A glutamate stands at the start of a helix, with an aspartate just before it and a patch of hydrophobic side chains alongside. It is the landmark of this site on the target, a response regulator receiver domain from Pseudomonadota, and the binder is a nanobody.

Target sequence: MIHPVYLVDDDEAVCKALALLLSTVGITATGFGDPQAFLAEVPKLSPGCLILDIRMPAISGLKLQERLTAQGIDWPTIVISGHGDIEACRRAFRNGAVDFLSKPVDEQDLIDAIQRGQEVLARTLDRRPNRRKRWRCSPR

Starting nanobody: EVQLVESGGGLVQAGGSLGLSCSASGLTFSKYSMGWYRQAPGKQREFVARIFSLGVIDYADTVKGRFTISRDNAKNTVYLQMNSLKPEDTAVYYCSSGRLFSDPYWGQGTLVTVSS

This is the structural model for those sequences.
Amino acid sequence: MIHPVYLVDDDEAVCKALALLLSTVGITATGFGDPQAFLAEVPKLSPGCLILDIRMPAISGLKLQERLTAQGIDWPTIVISGHGDIEACRRAFRNGAVDFLSKPVDEQDLIDAIQRGQEVLARTLDRRPNRRKRWRCSPR
Amino acid sequence: EVQLVESGGGLVQAGGSLGLSCSASGLTFSKYSMGWYRQAPGKQREFVARIFSLGVIDYADTVKGRFTISRDNAKNTVYLQMNSLKPEDTAVYYCSSGRLFSDPYWGQGTLVTVSS
Repeated sequence: MIHPVYLVDDDEAVCKALALLLSTVGITATGFGDPQAFLAEVPKLSPGCLILDIRMPAISGLKLQERLTAQGIDWPTIVISGHGDIEACRRAFRNGAVDFLSKPVDEQDLIDAIQRGQEVLARTLDRRPNRRKRWRCSPR
Repeated sequence: EVQLVESGGGLVQAGGSLGLSCSASGLTFSKYSMGWYRQAPGKQREFVARIFSLGVIDYADTVKGRFTISRDNAKNTVYLQMNSLKPEDTAVYYCSSGRLFSDPYWGQGTLVTVSS
């Protein structure tokens, strides 16, 4: 099963570009320009792969990771960062990211990372006692 | 230094055709998305077309079916073929070059004037 991708980025052009690129490999991508709106919508969303840019105007991608974790969201997350920031990389993986990509982002590398995130998500959902039931309140 | 140089602009009659090109230097061209934007007098710059490094193509609704974008990675050049031109296509056309999640580079622009 191909799961959705969610991008939190205030640049609508980036969200559109990503959605178009991913459509070529059959992946639906949805962009959220406001991190607070995303956090409010998460309870209604199907599990998917997250793409977070660390540098966002209102909230950092790392802070957003922390808030998602506090809500019990354990979805595969790919973190995007500029300037080869080693500390951001370490914090992203400490917060549970499954991949970290430095700007400038190679389009194929991004698709590959997302596809790996799809595999991680599929394994996570298969380990649940009932795949049709969504009652898990926190990751393990 | 990244440089984008547009060419091919000029005056054309409505219903006519015009081909633009943009030569890029100072970047690994095959890794960049390339695009065209335009700005008419008194208006904001608007998207026209883009071609991703992987070959995926996107057009603004206002130009679909009339404009064709293509690229030649061996020549570090992107092209915009404009057919069935209308007076509202009159604008300065800008070449752009970008990567996802990064600010684009811009050319100096080339003027296209479509007379009725």

All structures and outcomes here are computed rather than measured, so every statement about binding is a prediction from a modelled interface. Numbering runs sequentially along each chain and follows no antibody scheme.

That glutamate is the target's E107. In the starting model, the nanobody's CDR2 hydrogen-bonds to it through S53 and L54, while F52, V56 and D58 lie against the target helix bearing A17, L20 and T24. Salt bridges join binder K31 to target D106 and binder D58 to target K16. In CDR3, R99 rests on target P104, and F101 sits among target L7, V14, I80, K103 and V105.

Each variant is compared with the reference, the best design so far, which is initially the starting nanobody. Mutations are always in the binder.

With V56->W, the modelled interface deteriorates sharply. The valine in CDR2 packs against target L20 and T24, whereas the tryptophan variant cannot be placed with confidence. A large indole ring may be too much for a spot so close to the helix.

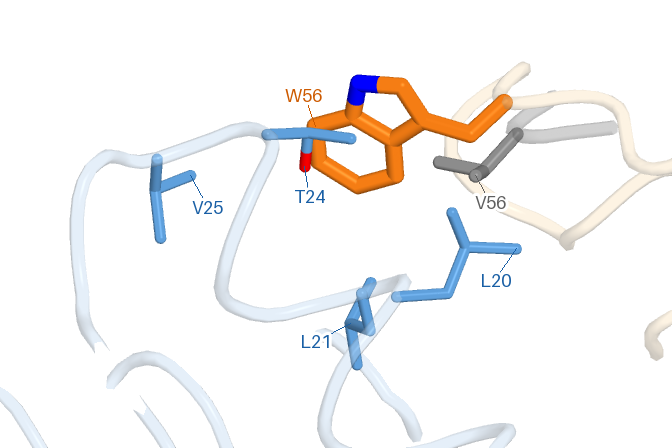
V56->W near target L20, L21, T24 and V25, with the old side chain in gray, the new one in orange and target residues in blue. Throughout, dashed lines are the polar contacts of just the one model drawn; some don't hold up in repeat predictions, and the text doesn't count them.

K31->D + D58->Y is predicted to destabilize the complex severely, and no reliable pose emerges. The first mutation puts a negative charge where CDR1 pairs with target D106, and the second removes the charge that pairs with target K16. Either could be responsible.

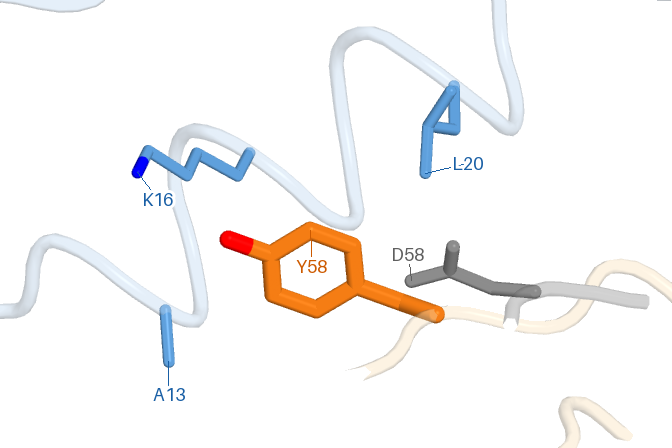
D58->Y with target A13, K16 and L20.

F52->M improves the modelled interface. Methionine keeps the phenylalanine's contacts with target A17, L20 and E107 and also reaches L21. Elsewhere, binder R50 now meets target L20, binder L100 meets A17, and binder F101 meets I51. A flexible chain in place of a rigid ring plausibly lets both loops settle closer. This variant becomes the reference.

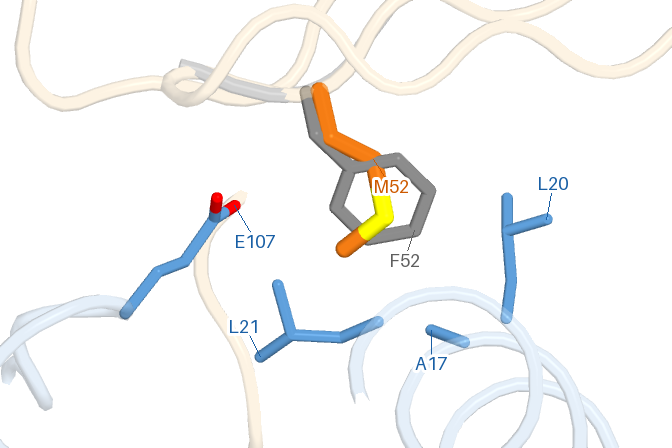
F52->M among target A17, L20, L21 and E107.

D58->P is predicted to destabilize the complex greatly. In the current reference the aspartate lies against target L20 without its earlier salt bridge, so loss of that bridge is not the explanation. The variant has no dependable pose, perhaps because proline restricts the backbone and lacks an amide hydrogen.

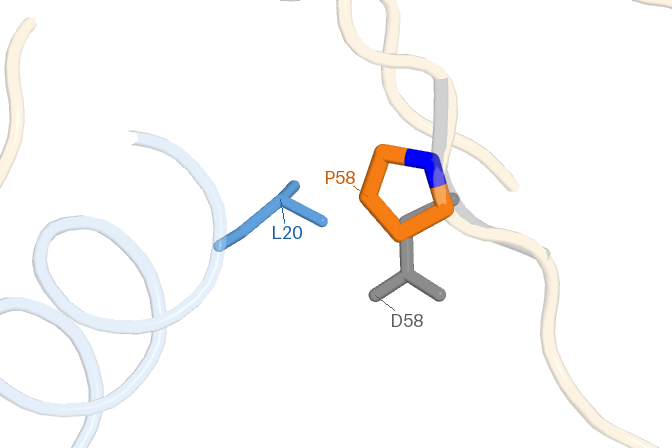
D58->P near target L20, with the variant laid onto the earlier design's pose.

The modelled interface also deteriorates heavily with R50->W. Arginine packs against target L20, but tryptophan finds no steady contact. Binder M52 loses L20, and binder L100 and F101 lose A17 and I51, respectively. The broad ring seems to disturb the fit of both loops.

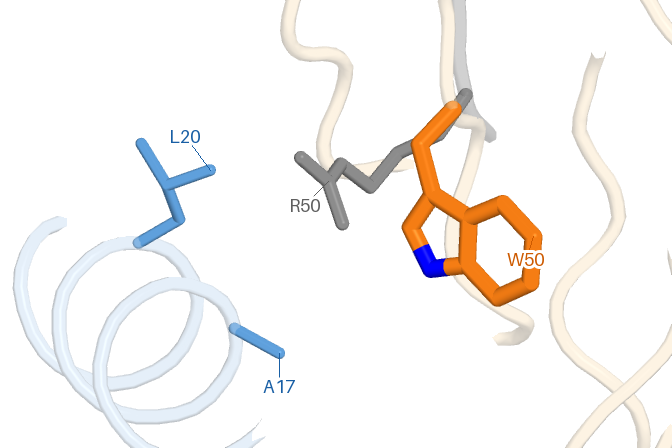
R50->W beside target A17 and L20.

For V56->D, the prediction is a strongly destabilized complex. Aspartate still touches target L20 but loses T24. Binder M52 also leaves target E107, and the backbone hydrogen bonds from S53 and L54 to that glutamate disappear. Taken with the tryptophan result, this suggests that position 56 needs a compact, nonpolar side chain to hold CDR2 in place.

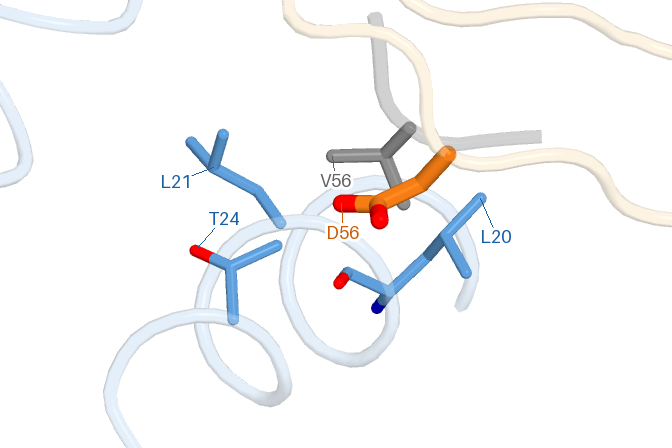
V56->D facing target L20, L21 and T24.

L100->N makes the modelled interface deteriorate drastically. The CDR3 leucine packs on target A17, and with asparagine the pose becomes uncertain. The surroundings are largely hydrophobic, so a polar amide would probably give up water without finding good hydrogen-bond partners.

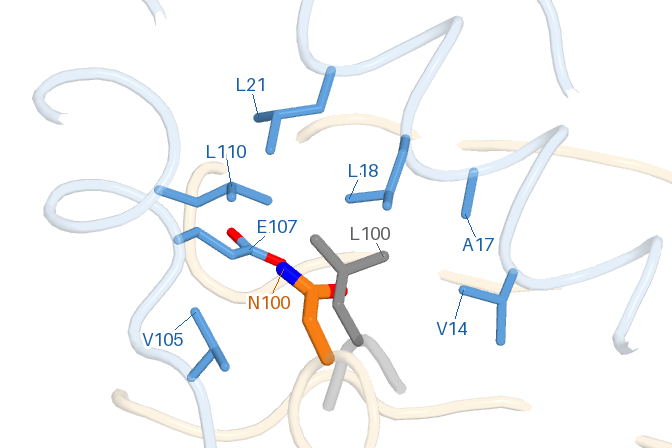
L100->N amid target V14, A17, L18, L21, V105, E107 and L110.

L54->I is predicted to destabilize the complex, though less severely. Leucine packs on target E107 and hydrogen-bonds to it through the backbone. Isoleucine gives up both interactions and touches target L21 instead, while binder R50 loses L20. Branching next to the backbone may shift the loop away from the glutamate.

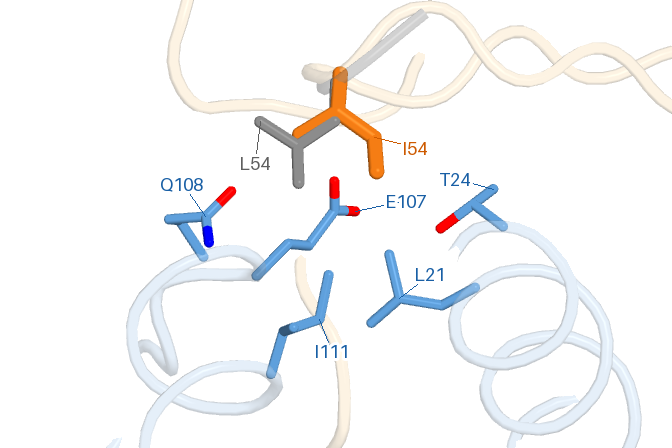
L54->I with target L21, T24, E107, Q108 and I111.

Under K31->E + S53->R, the modelled interface deteriorates badly and no trustworthy pose remains. Glutamate replaces the lysine that pairs with target D106, and a long arginine replaces the small serine bonded to target E107. Charge repulsion and crowding are both plausible, but this variant cannot separate them.

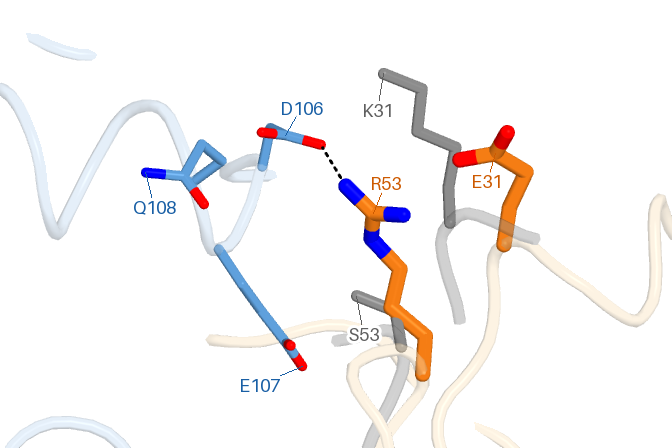
S53->R + K31->E near target D106, E107 and Q108.

L54->K is predicted to destabilize the complex by a wide margin. One might expect lysine to pair with target E107, yet it packs against Q108 and hydrogen-bonds there. Binder L100 gains target L18, but M52 loses A17 and E107, and the backbone bonds from positions 53 and 54 to E107 are gone. As with isoleucine, the new contacts apparently cannot make up for a weaker hold on the glutamate.

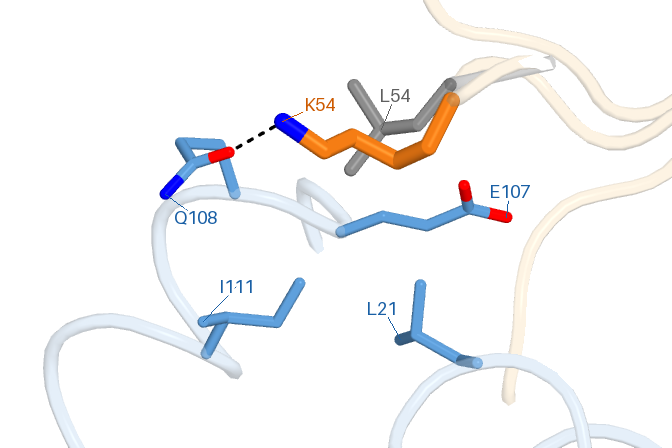
L54->K with target L21, E107, Q108 and I111.

With L100->I, the modelled interface improves. Where leucine packs only on target A17, isoleucine also engages L18, V105 and L110. The two side chains are isomers, so the gain likely comes from a shape better matched to this hydrophobic hollow. The reference now carries F52->M + L100->I.

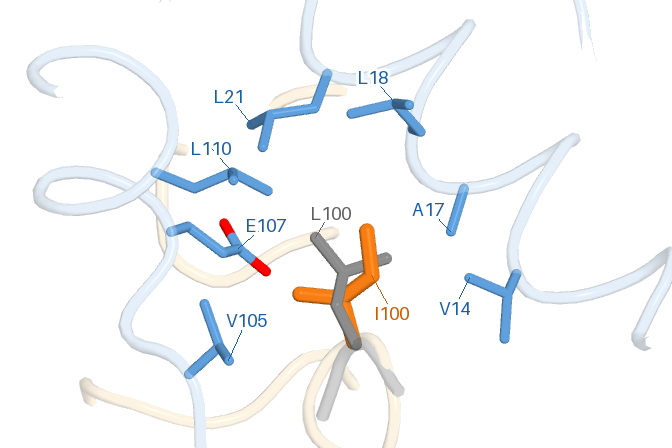
L100->I amid target V14, A17, L18, L21, V105, E107 and L110.

V56->A + F101->V is predicted to destabilize the complex profoundly, leaving its pose unresolved. In the reference, V56 covers target L20 and T24, while F101 packs among target L7, V14, I80, K103, V105 and L110 and makes a backbone hydrogen bond to K103. Both mutations remove hydrophobic bulk, and their separate costs are unknown.

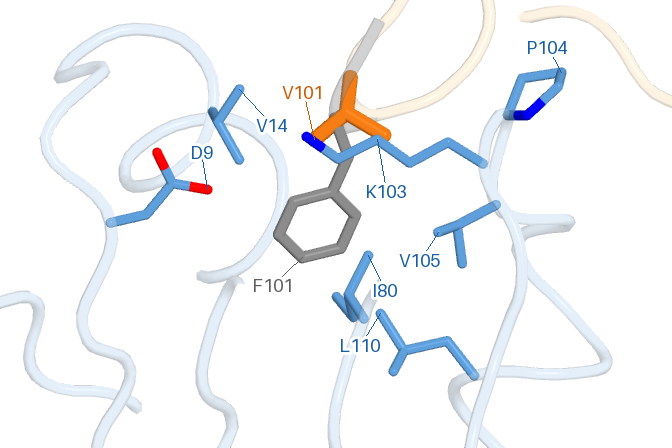
F101->V with target D9, V14, I80, K103, P104, V105 and L110.

After I100->V, the modelled interface deteriorates steeply. Isoleucine's packing on target A17, L18, V105 and L110 gives way to glancing contact with V14, A17 and V105. Valine has the same branching but one carbon fewer. Alongside leucine and asparagine, it suggests that this hollow needs length, shape and nonpolar character together.

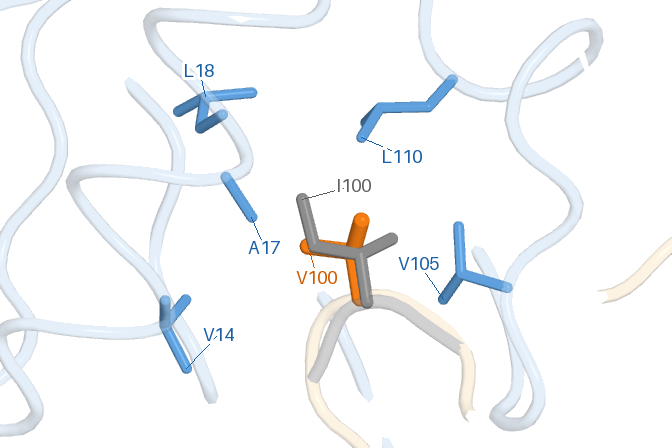
I100->V near target V14, A17, L18, V105 and L110.

S53->A + G98->R is predicted to stabilize the complex. Alanine gives up the serine's side-chain hydrogen bond to target E107, but keeps the backbone bond and packs against the glutamate. In CDR3, arginine forms a salt bridge with target D11 where glycine has no steady contact, and binder R99 gains a hydrogen bond to the backbone of target V105. The bridge is an appealing explanation, but neither mutation is tested alone. Both join the reference.

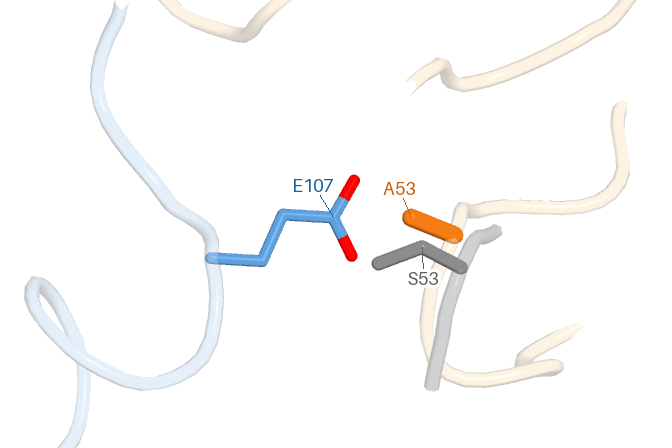
S53->A beside target E107.

I57->V leaves the modelled interface essentially unchanged. Either side chain only grazes target L20, which fits a position at the rim, although binder M52 loses its contact with target L21. The reference keeps isoleucine.

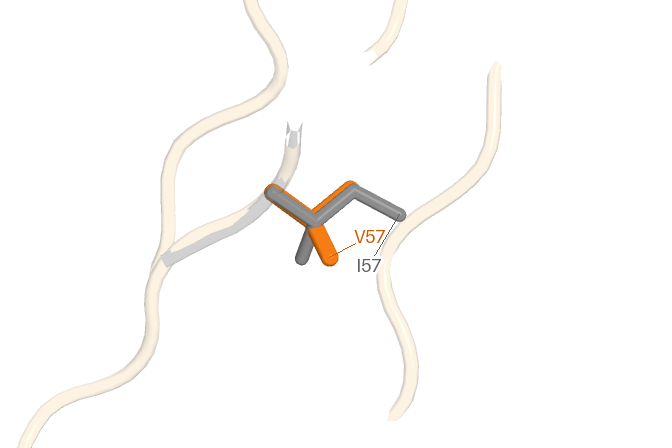
I57->V, with no target residue close enough to be drawn.

The best design overall carries F52->M + S53->A + G98->R + L100->I. Its modelled interface is confidently placed and greatly improved over the start.

Final nanobody: EVQLVESGGGLVQAGGSLGLSCSASGLTFSKYSMGWYRQAPGKQREFVARIMALGVIDYADTVKGRFTISRDNAKNTVYLQMNSLKPEDTAVYYCSSRRIFSDPYWGQGTLVTVSS

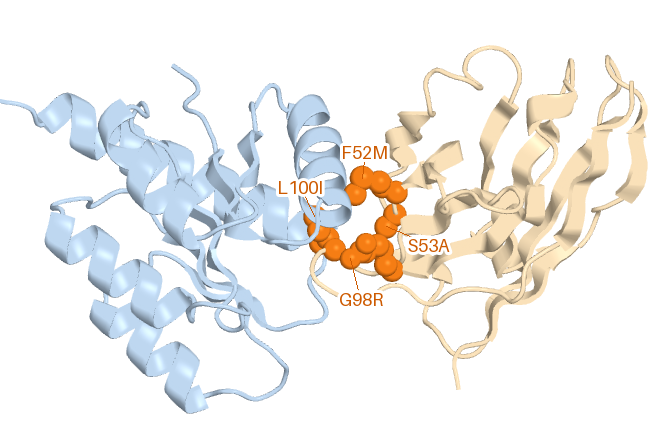
The whole final complex, with the target in pale blue, the binder in pale orange and side chains that differ from the start as orange spheres.

For this target, the predictions favor closely fitted hydrophobic side chains framed by a few polar anchors. In CDR3, that means isoleucine at 100 against target A17, L18, V105 and L110, with F101 retained in the neighboring pocket. In CDR2, they favor flexible methionine at 52, compact valine at 56, and R50 and D58 kept along target L20. A small residue at 53 and leucine at 54 go with intact backbone hydrogen bonds to target E107. The best model also sets binder K31 against target D106 and binder R98 against target D11, though both positions are only tested in paired mutations. Binder D103 remains near the like-charged D11, a possible liability that no variant probes.

The predictions weigh against tryptophan at 50 or 56, aspartate at 56, proline at 58, a shorter or polar side chain at 100, and changes that pull CDR2 off target E107. Even a swap between isomers can matter, so they favor choosing each side chain for its shape as well as its chemistry.